# Designing a minibinder for bacterial tyrosyl-tRNA synthetase

The target is bacterial tyrosyl-tRNA synthetase.

Target sequence: MRKTIPFLFLLLLSLSAMAQKHCISGYVMDAAIEASNILFGKSTKEGLEKLDEATFLDIFDGVPQEHITRTDLEAGIPIVDFMAVNTQIFPSKGEARKMTQANGVSVNKEKVTLDKMMTPEDLIDGKYILMQKGKKNYYLVVVE

Starting binder sequence: SEPEAIQEMLRRFREAVRRGDPQEARNVKIDIILESIGRGLSPRRIRQLLEEMERIVEEELSS

Predicted complex (target, then binder):
């Protein structure tokens, strides 16, 4: 096989361009995933709000419920405190933080990050917040 | 493919009911409804899906 510096140089340029393409493509993919996440969460919340309350409660029959006060929610609650202090969705802040960092927590089907503040804007019909940890562990938070 | 995805999820629901796994059946029911809502299905269609899952439970208990 003929050894050529031009060939190795072209290969290195190709690999560098491919790496830059993947970085840019990865950034575009991340933005598209986040936009999809936001739209899916918005569509889910709006769709649930179109249901009468009897149908809503039928969907979530048997799902574990947690209760918080409206006063606490109005003050704003950091996501980790919401899940491990105001509710018992996680047994500890450490577990809540770890799962949130792993993209394993959703609020109204929108995945959230550690900087999430829970506020009345998260309410479905002014009463409920749908929490999910992992793929299938749903909790219905009743705000009273 | 959207109707196919919902039909596959309904098959999963029937299987969970047949196995006597109420927690899995509940989880699949919620997945079906939330996926359908996220895809923009109407409230009437959502109620029809709930009724279909009730019929599946009745059928499997009668079998």
């Amino acid at each position: 096989m003929r050894k050529t510096i031009p060939f190795l140089f072209l290969l290195l340029l190709s690999l560098s361009a491919m790496a830059q393409k993947h970085c840019i493509s990865g950034y575009v993919m991340d933005a598209a995933i986040e936009a999809s996440n936001i739209l899916f969460g918005k569509s889910t919340k709006e769709g649930l709000e179109k249901l009468d309350e009897a149908t809503f409660l039928d969907i979530f029959d048997g799902v574990p419920q947690e209760h918080i006060t409206r006063t606490d929610l109005e003050a704003g609650i950091p996501i980790v405190d919401f899940m491990a202090v105001n509710t018992q969705i996680f047994p500890s802040k450490g577990e809540a933080r770890k799962m949130t960092q792993a993209n394993g927590v959703s609020v109204n089907k929108e995945k959230v990050t550690l900087d999430k503040m829970m506020t009345p804007e998260d309410l479905i019909d002014g009463k409920y917040i749908l929490m999910q940890k992992g793929k299938k562990n749903y909790y219905l938070v009743v705000v009273e | 493919s959207e109707p196919e995805a919902i039909q596959e999820m309904l098959r999963r629901f029937r299987e969970a009911v047949r196995r006597g796994d109420p927690q899995e059946a509940r989880n699949v029911k919620i997945d079906i409804i939330l996926e359908s809502i996220g895809r923009g299905l109407s409230p009437r269609r959502i109620r029809q899906l709930l009724e279909e899952m009730e019929r599946i439970v009745e059928e499997e208990l009668s079998s």

All structures and outcomes here come from computing and comparing predicted interfaces, not from measurement.

## Helix 2 and the neighbouring helices

Q: In the binder, R19 on helix 1 has no lasting contact with the target, while R26 on helix 2 rests against target G62. Would R19D/R26K be expected to help or hurt the interaction?

A: Hurt, so the starting design remains the parent sequence. D19 makes no contact, K26 only grazes target D61 and G62, and binder K29 loses its hold on target D58 and I59. Lysine may fit this edge less well, though neither swap is tested alone.

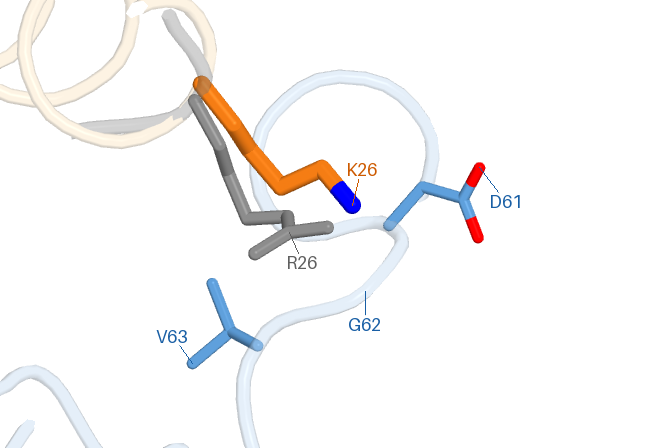
R26K beside target D61, G62 and V63, with the old side chain gray, the new one orange and target residues blue. Dashes in these pictures mark polar contacts in a single prediction; the discussion ignores those that don't recur across predictions.

Q: Binder Q23 and V28, both on helix 2, have no regular partner on the target. Should Q23H/V28I be considered a predicted downgrade from the parent sequence?

A: No, an upgrade, and both swaps are carried forward. H23 brushes target K136 and N137, and binder R26 now also reaches target V63. This end of the helix may sit better, but either swap could be responsible.

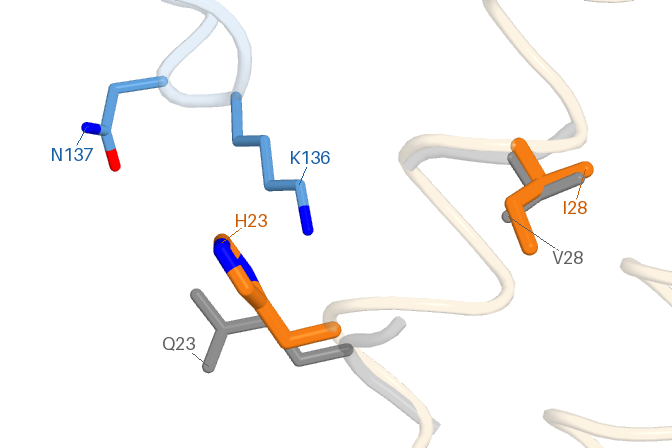
Q23H/V28I, shown with target K136 and N137.

Q: Binder L34 on helix 2 nestles among target L48, K109 and Y138, and L50 on helix 3 meets target I59. What is the predicted effect of L34H/L50K on binding?

A: Negative, and strongly so. The variant cannot be placed reliably on the target and is dropped. Putting polar side chains at two hydrophobic contacts probably undermines the interface.

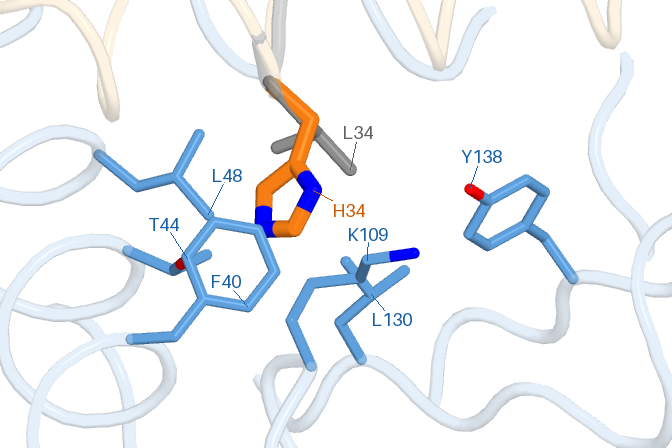
L34H, laid onto the parent's pose, amid target L48, K109, L130 and Y138.

Q: Binder I46 on helix 3 leans on target L51. Would I46L tighten or loosen the modelled grip?

A: Loosen it greatly, so I46 stays. L46 hardly reaches target L51. New contacts form with target S43, T44 and L130, but binder R26 loses target V63, and binder K29 loses target I59 and its hydrogen bond to target D58. Moving one side-chain branch seems enough to alter how the helices sit.

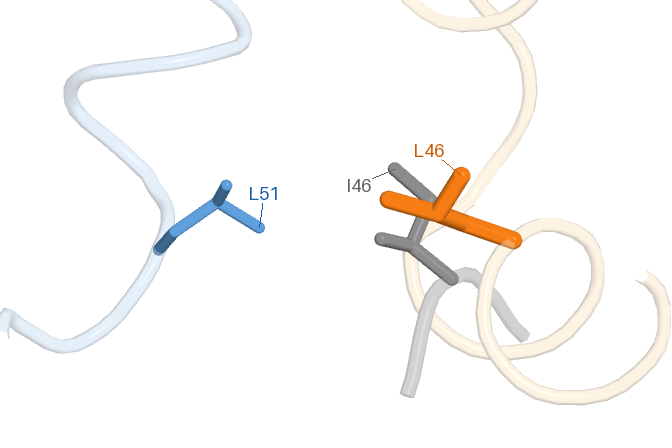
I46L next to target L51.

Q: Binder R26 now lies across target G62 and V63. R26Y: keep or toss, going by predicted binding?

A: Toss; it worsens sharply. Y26 retains target G62 but loses V63. A rigid ring may follow this target loop less well than a flexible arginine, although that small change in contacts hardly explains so large a drop.

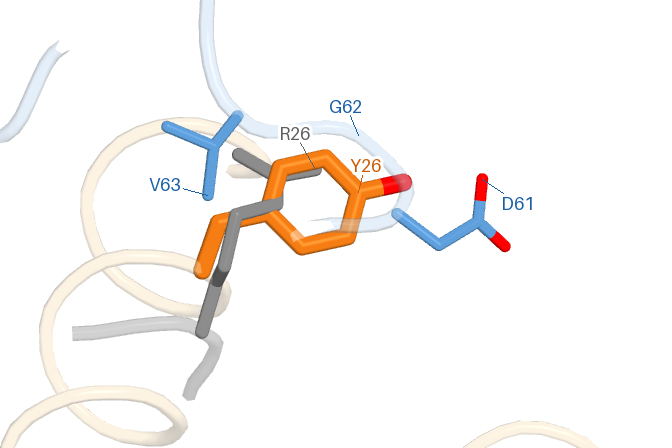
R26Y beside target D61, G62 and V63.

Q: In the parent sequence carrying H23 and I28, binder R19 is still free and R26 touches target G62 and V63. Does R19D/R26K enhance predicted binding in this background?

A: No, it greatly reduces it, and both arginines stay. Again D19 finds no partner and K26 only skims target D61 and G62. The repeat suggests that lysine cannot stand in for arginine's broad tip, though the charge reversal at 19 may contribute.

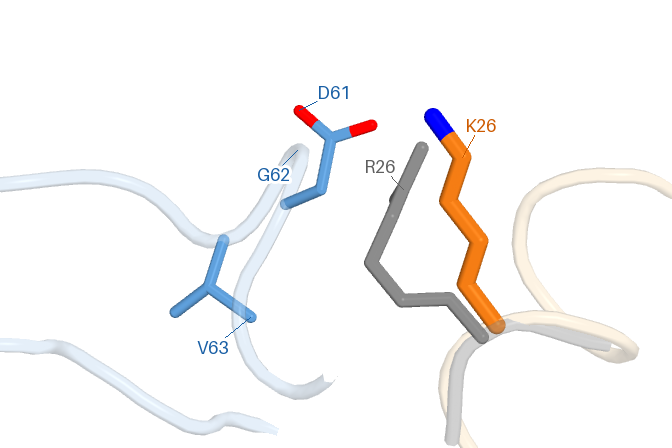
R26K with target D61, G62 and V63.

## The central face of helix 2

Q: Binder N27 lies against target K136 and hydrogen-bonds to its backbone. Would N27V help or hurt the computed interaction?

A: Help, and V27 joins the parent sequence. The hydrogen bond goes, the contact with target K136 remains, and the binder shifts. Valine may suit the hydrocarbon stem of that lysine well enough to outweigh the lost bond.

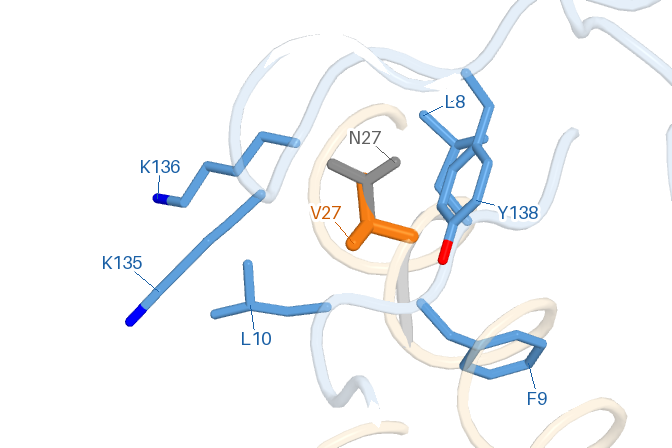
N27V near target K135, K136 and Y138, with the old binder laid onto the new pose.

Q: Binder I30 sits against the rings of target F60 and Y138. Should I30Y count as a downgrade in predicted binding?

A: Yes, a large one, so I30 stays. Y30 touches target I59, V63 and Y138 and hydrogen-bonds to the target's D61 backbone, but leaves F60. The pose shifts, and binder H23, R26 and K29 all lose interactions, including the salt bridge to target D58. Tyrosine is probably too bulky here.

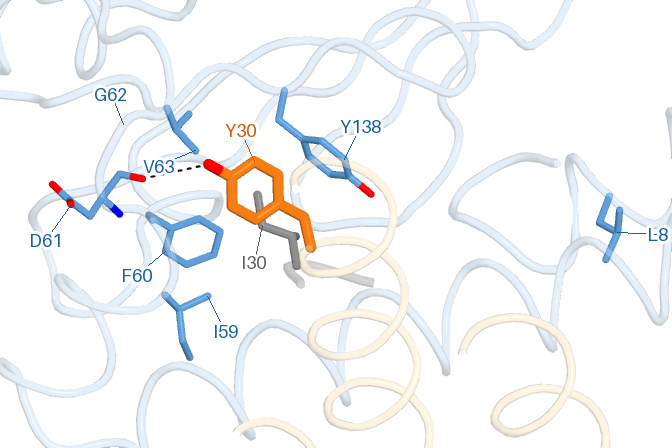
I30Y among target I59, F60, D61, V63 and Y138.

Q: Binder I37 covers target G47 and L48. What is the expected effect of I37L on binding?

A: Negative, and the swap is set aside. L37 keeps both contacts and adds a hydrogen bond from its backbone to target S43. However, the binder shifts, pulling its R26 off target V63 and costing its K29 the salt bridge to target D58 and contact with target I59. Gains at one end of the helix apparently come at the other's expense.

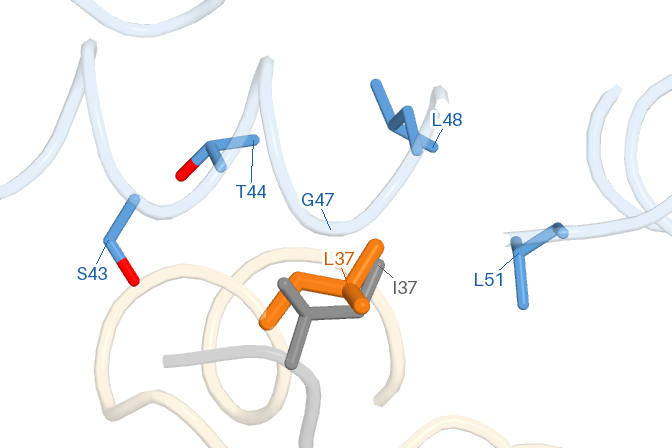
I37L near target S43, G47 and L48.

## The helix 3 flank and the hydrophobic centre

Q: Binder I32 on helix 2 does not engage the target, while E54 on helix 3 sits near target D58, another negative charge. Would I32T/E54R tighten or loosen the predicted grip?

A: Tighten it, and both swaps enter the parent sequence. R54 forms a salt bridge with target D58, T32 stays free, and binder H23 settles against target K136. Turning repulsion into attraction is the likeliest reason, although E54R is not tested alone.

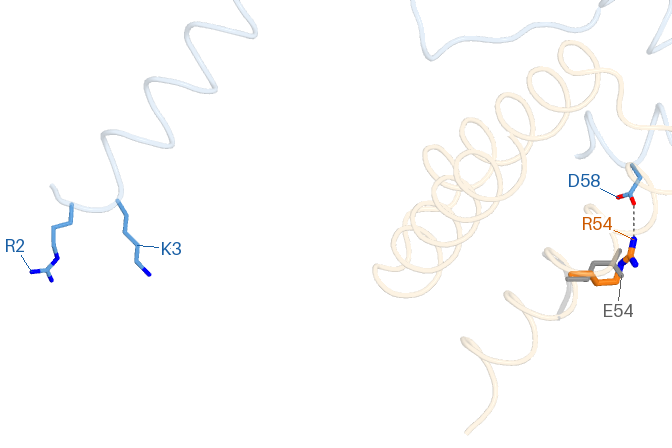
E54R with target D58, R2 and K3.

Q: Binder I30 contacts target F60 and Y138, and binder L34 contacts target L48, K109 and Y138. I30H/L34M: keep or toss, on modelled binding?

A: Toss; it gets much worse. H30 retains both partners and adds target I59, hydrogen-bonding to its backbone. M34 trades target L48 and Y138 for F60, while binder H23 and R26 lose hydrogen bonds to the target's backbone. Burying a polar ring, losing leucine's shape, or both could be to blame.

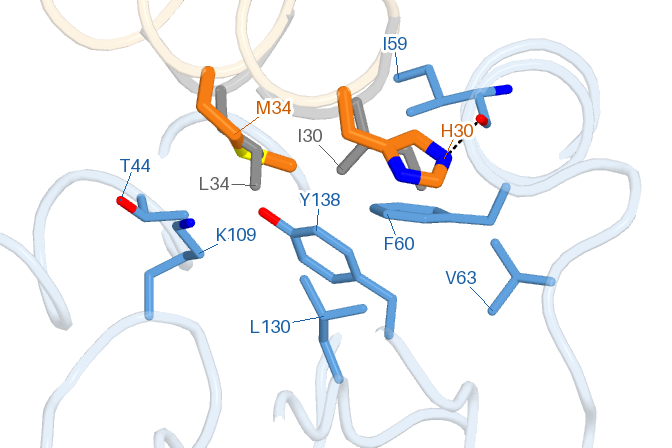
I30H/L34M among target I59, F60, K109 and Y138.

## The outer surface and the charged rim

Q: Binder S42, in the loop between helices 2 and 3, has no consistent target contact. Does S42T enhance predicted binding?

A: No, it is essentially unaltered, and S42 stays. T42 is equally unengaged, so its extra methyl group presumably has nothing to meet.

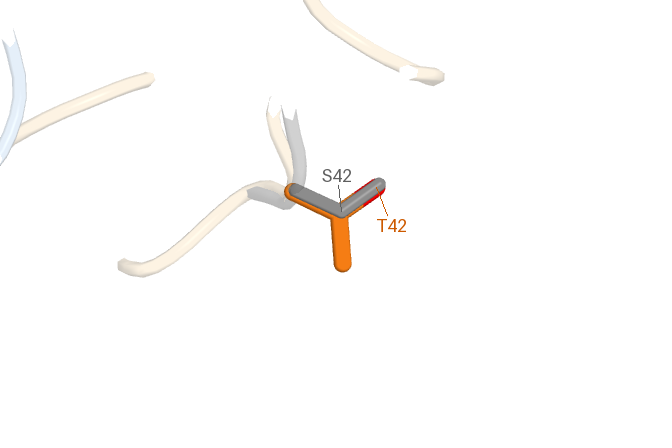
S42T, with no target residue close enough to draw.

Q: Binder R39, at the end of helix 2, also lacks a regular partner. Would R39Q be expected to help or hurt?

A: Neither, really, so the parent sequence stands. Q39 makes no contact either, suggesting that this positive charge matters little to the interface.

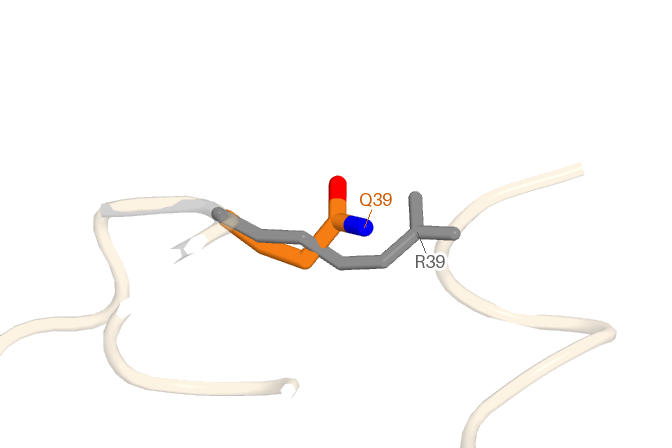
R39Q, with no target residue in drawing range.

Q: Binder P22 on helix 2 and E52 on helix 3 make no sustained contact with the target. Is P22T/E52I a predicted downgrade?

A: No, essentially a lateral move, and it is not adopted. Neither new residue engages the target. Binder H23 loses its snug contact with target K136, apparently at little cost.

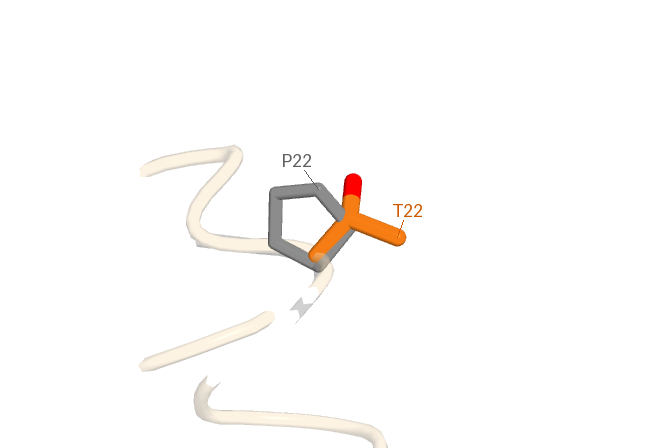
P22T, with no target residue near enough to show.

Q: Binder K29 on helix 2 forms a salt bridge with target D58, hydrogen-bonds to that residue's backbone and touches target I59. How does K29A affect computed binding?

A: Negatively, by a wide margin, so K29 stays. The binder adopts a different pose, with its A29 just brushing the target's V28 and A32. Alanine has neither charge nor reach, and the change in pose suggests that lysine anchors the binder at its site.

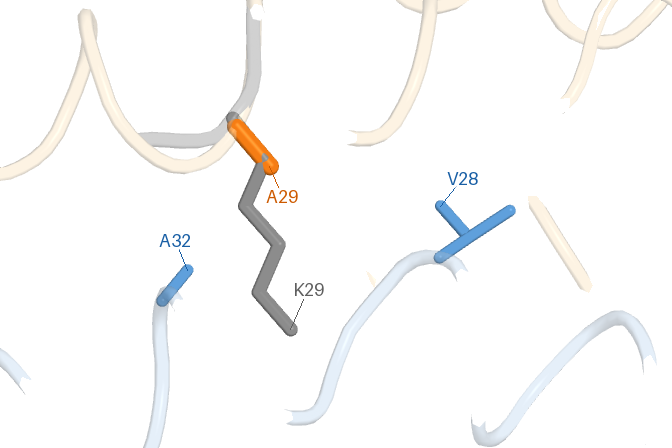
K29A near target V28 and A32, with the old binder laid onto the new pose.

Q: Binder A5 on helix 1 and R44 on helix 3 have no settled target partners. Would A5I/R44Q tighten or loosen the modelled grip?

A: Neither, likely, and the parent sequence is unchanged. I5 and Q44 also stay out of contact, which probably explains the indifference.

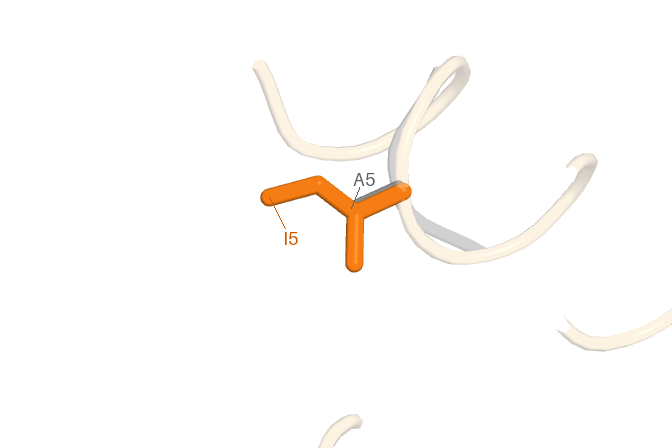
A5I, with no target residue close enough to appear.

Q: Binder E8 on helix 1 and S36 on helix 2 are likewise unengaged. E8A/S36A: keep or toss, as far as predicted binding goes?

A: Either; it is about the same, and the swaps are not carried forward. Neither alanine meets the target, so the trimmed polar groups seem dispensable.

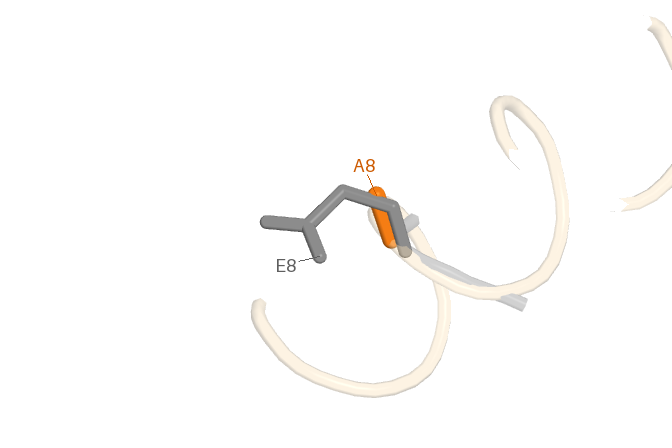
E8A, with no target residue nearby to draw.

## Helix 2 against target D58, K109 and Y138

Q: Binder R26 hydrogen-bonds to the backbone of target D61 and G62 and lies against G62 and V63. Binder L34 touches target L48, K109 and Y138. Does R26Q/L34W enhance predicted binding?

A: No, it reduces it, and neither swap is kept. Q26 preserves both hydrogen bonds and the V63 contact. W34 spreads over target T44, L48, N108, K109 and L130 but loses Y138. Binder D31 gains a salt bridge to target K109, while binder P43 leaves target K50. With gains offsetting losses, the contacts do not readily explain the decline.

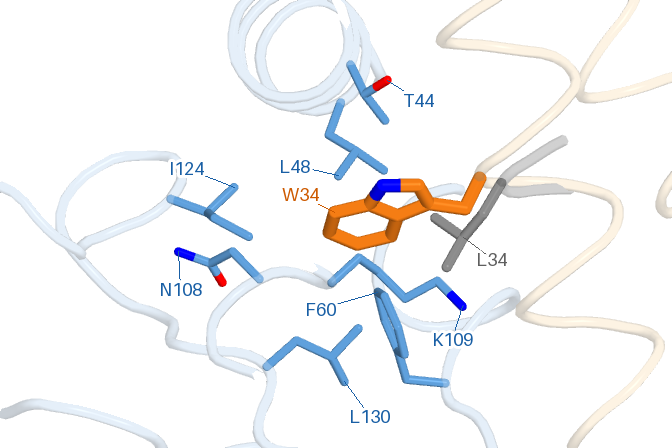
L34W among target T44, L48, N108, K109 and L130.

Q: Binder K29 holds target D58 and I59, and binder D31 hydrogen-bonds to target Y138. Would K29E/D31E help or hurt the predicted interaction?

A: Hurt, badly, so the parent sequence stands. E29 loses its partners, E31 only grazes target K135 and Y138, and binder H23 lets go of target K136. Repulsion between E29 and target D58 is a plausible cause, and K29A also points to the value of lysine here, though D31E may add to the damage.

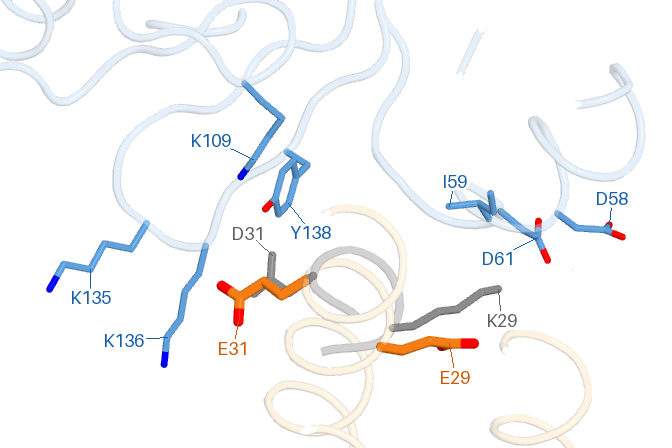
K29E/D31E with target D58, I59, K135 and Y138.

## The interface as a whole

The best design carries Q23H/N27V/V28I/I32T/E54R. It is predicted to bind far better than the starting design, and its interface is modelled with confidence.

Final binder sequence: SEPEAIQEMLRRFREAVRRGDPHEARVIKIDTILESIGRGLSPRRIRQLLEEMRRIVEEELSS

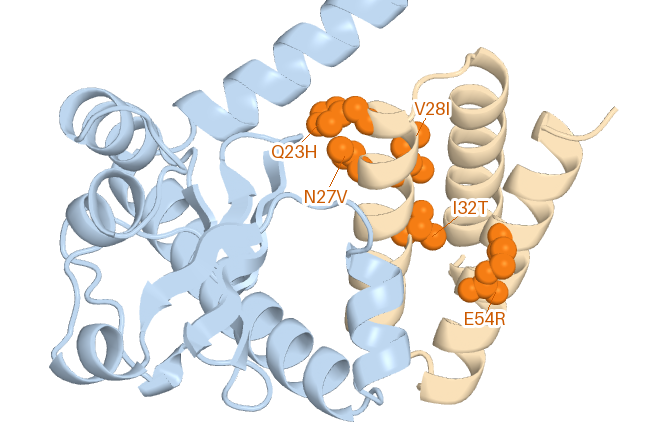
The final complex, with the target pale blue, the binder pale orange and side chains that differ from the start as orange spheres.

The predictions favor an aliphatic centre: binder I30, I33, L34 and I37, backed by I46 and L50, covering target L48, L51, I59, F60 and Y138. Shape appears to matter as well as hydrophobicity, since even leucine in place of isoleucine fares worse at 37 and much worse at 46.

Around that centre, they favor positive charge facing target D58, from binder K29 and probably R54. Arginine is the preferred residue among those tried at 26, along target D61 to V63. Beside target K136, valine improves on asparagine at binder position 27, with H23 and E24 supplying polar contacts. Binder D31 provides a hydrogen bond to target Y138.

The swaps tried at binder positions 5, 8, 22, 36, 39, 42, 44 and 52 make little predicted difference. The predictions argue against removing or reversing the charge at 29, against variants with bulky or polar rings at 30 or 34, and against gaining new contacts at the cost of those made by R26 and K29.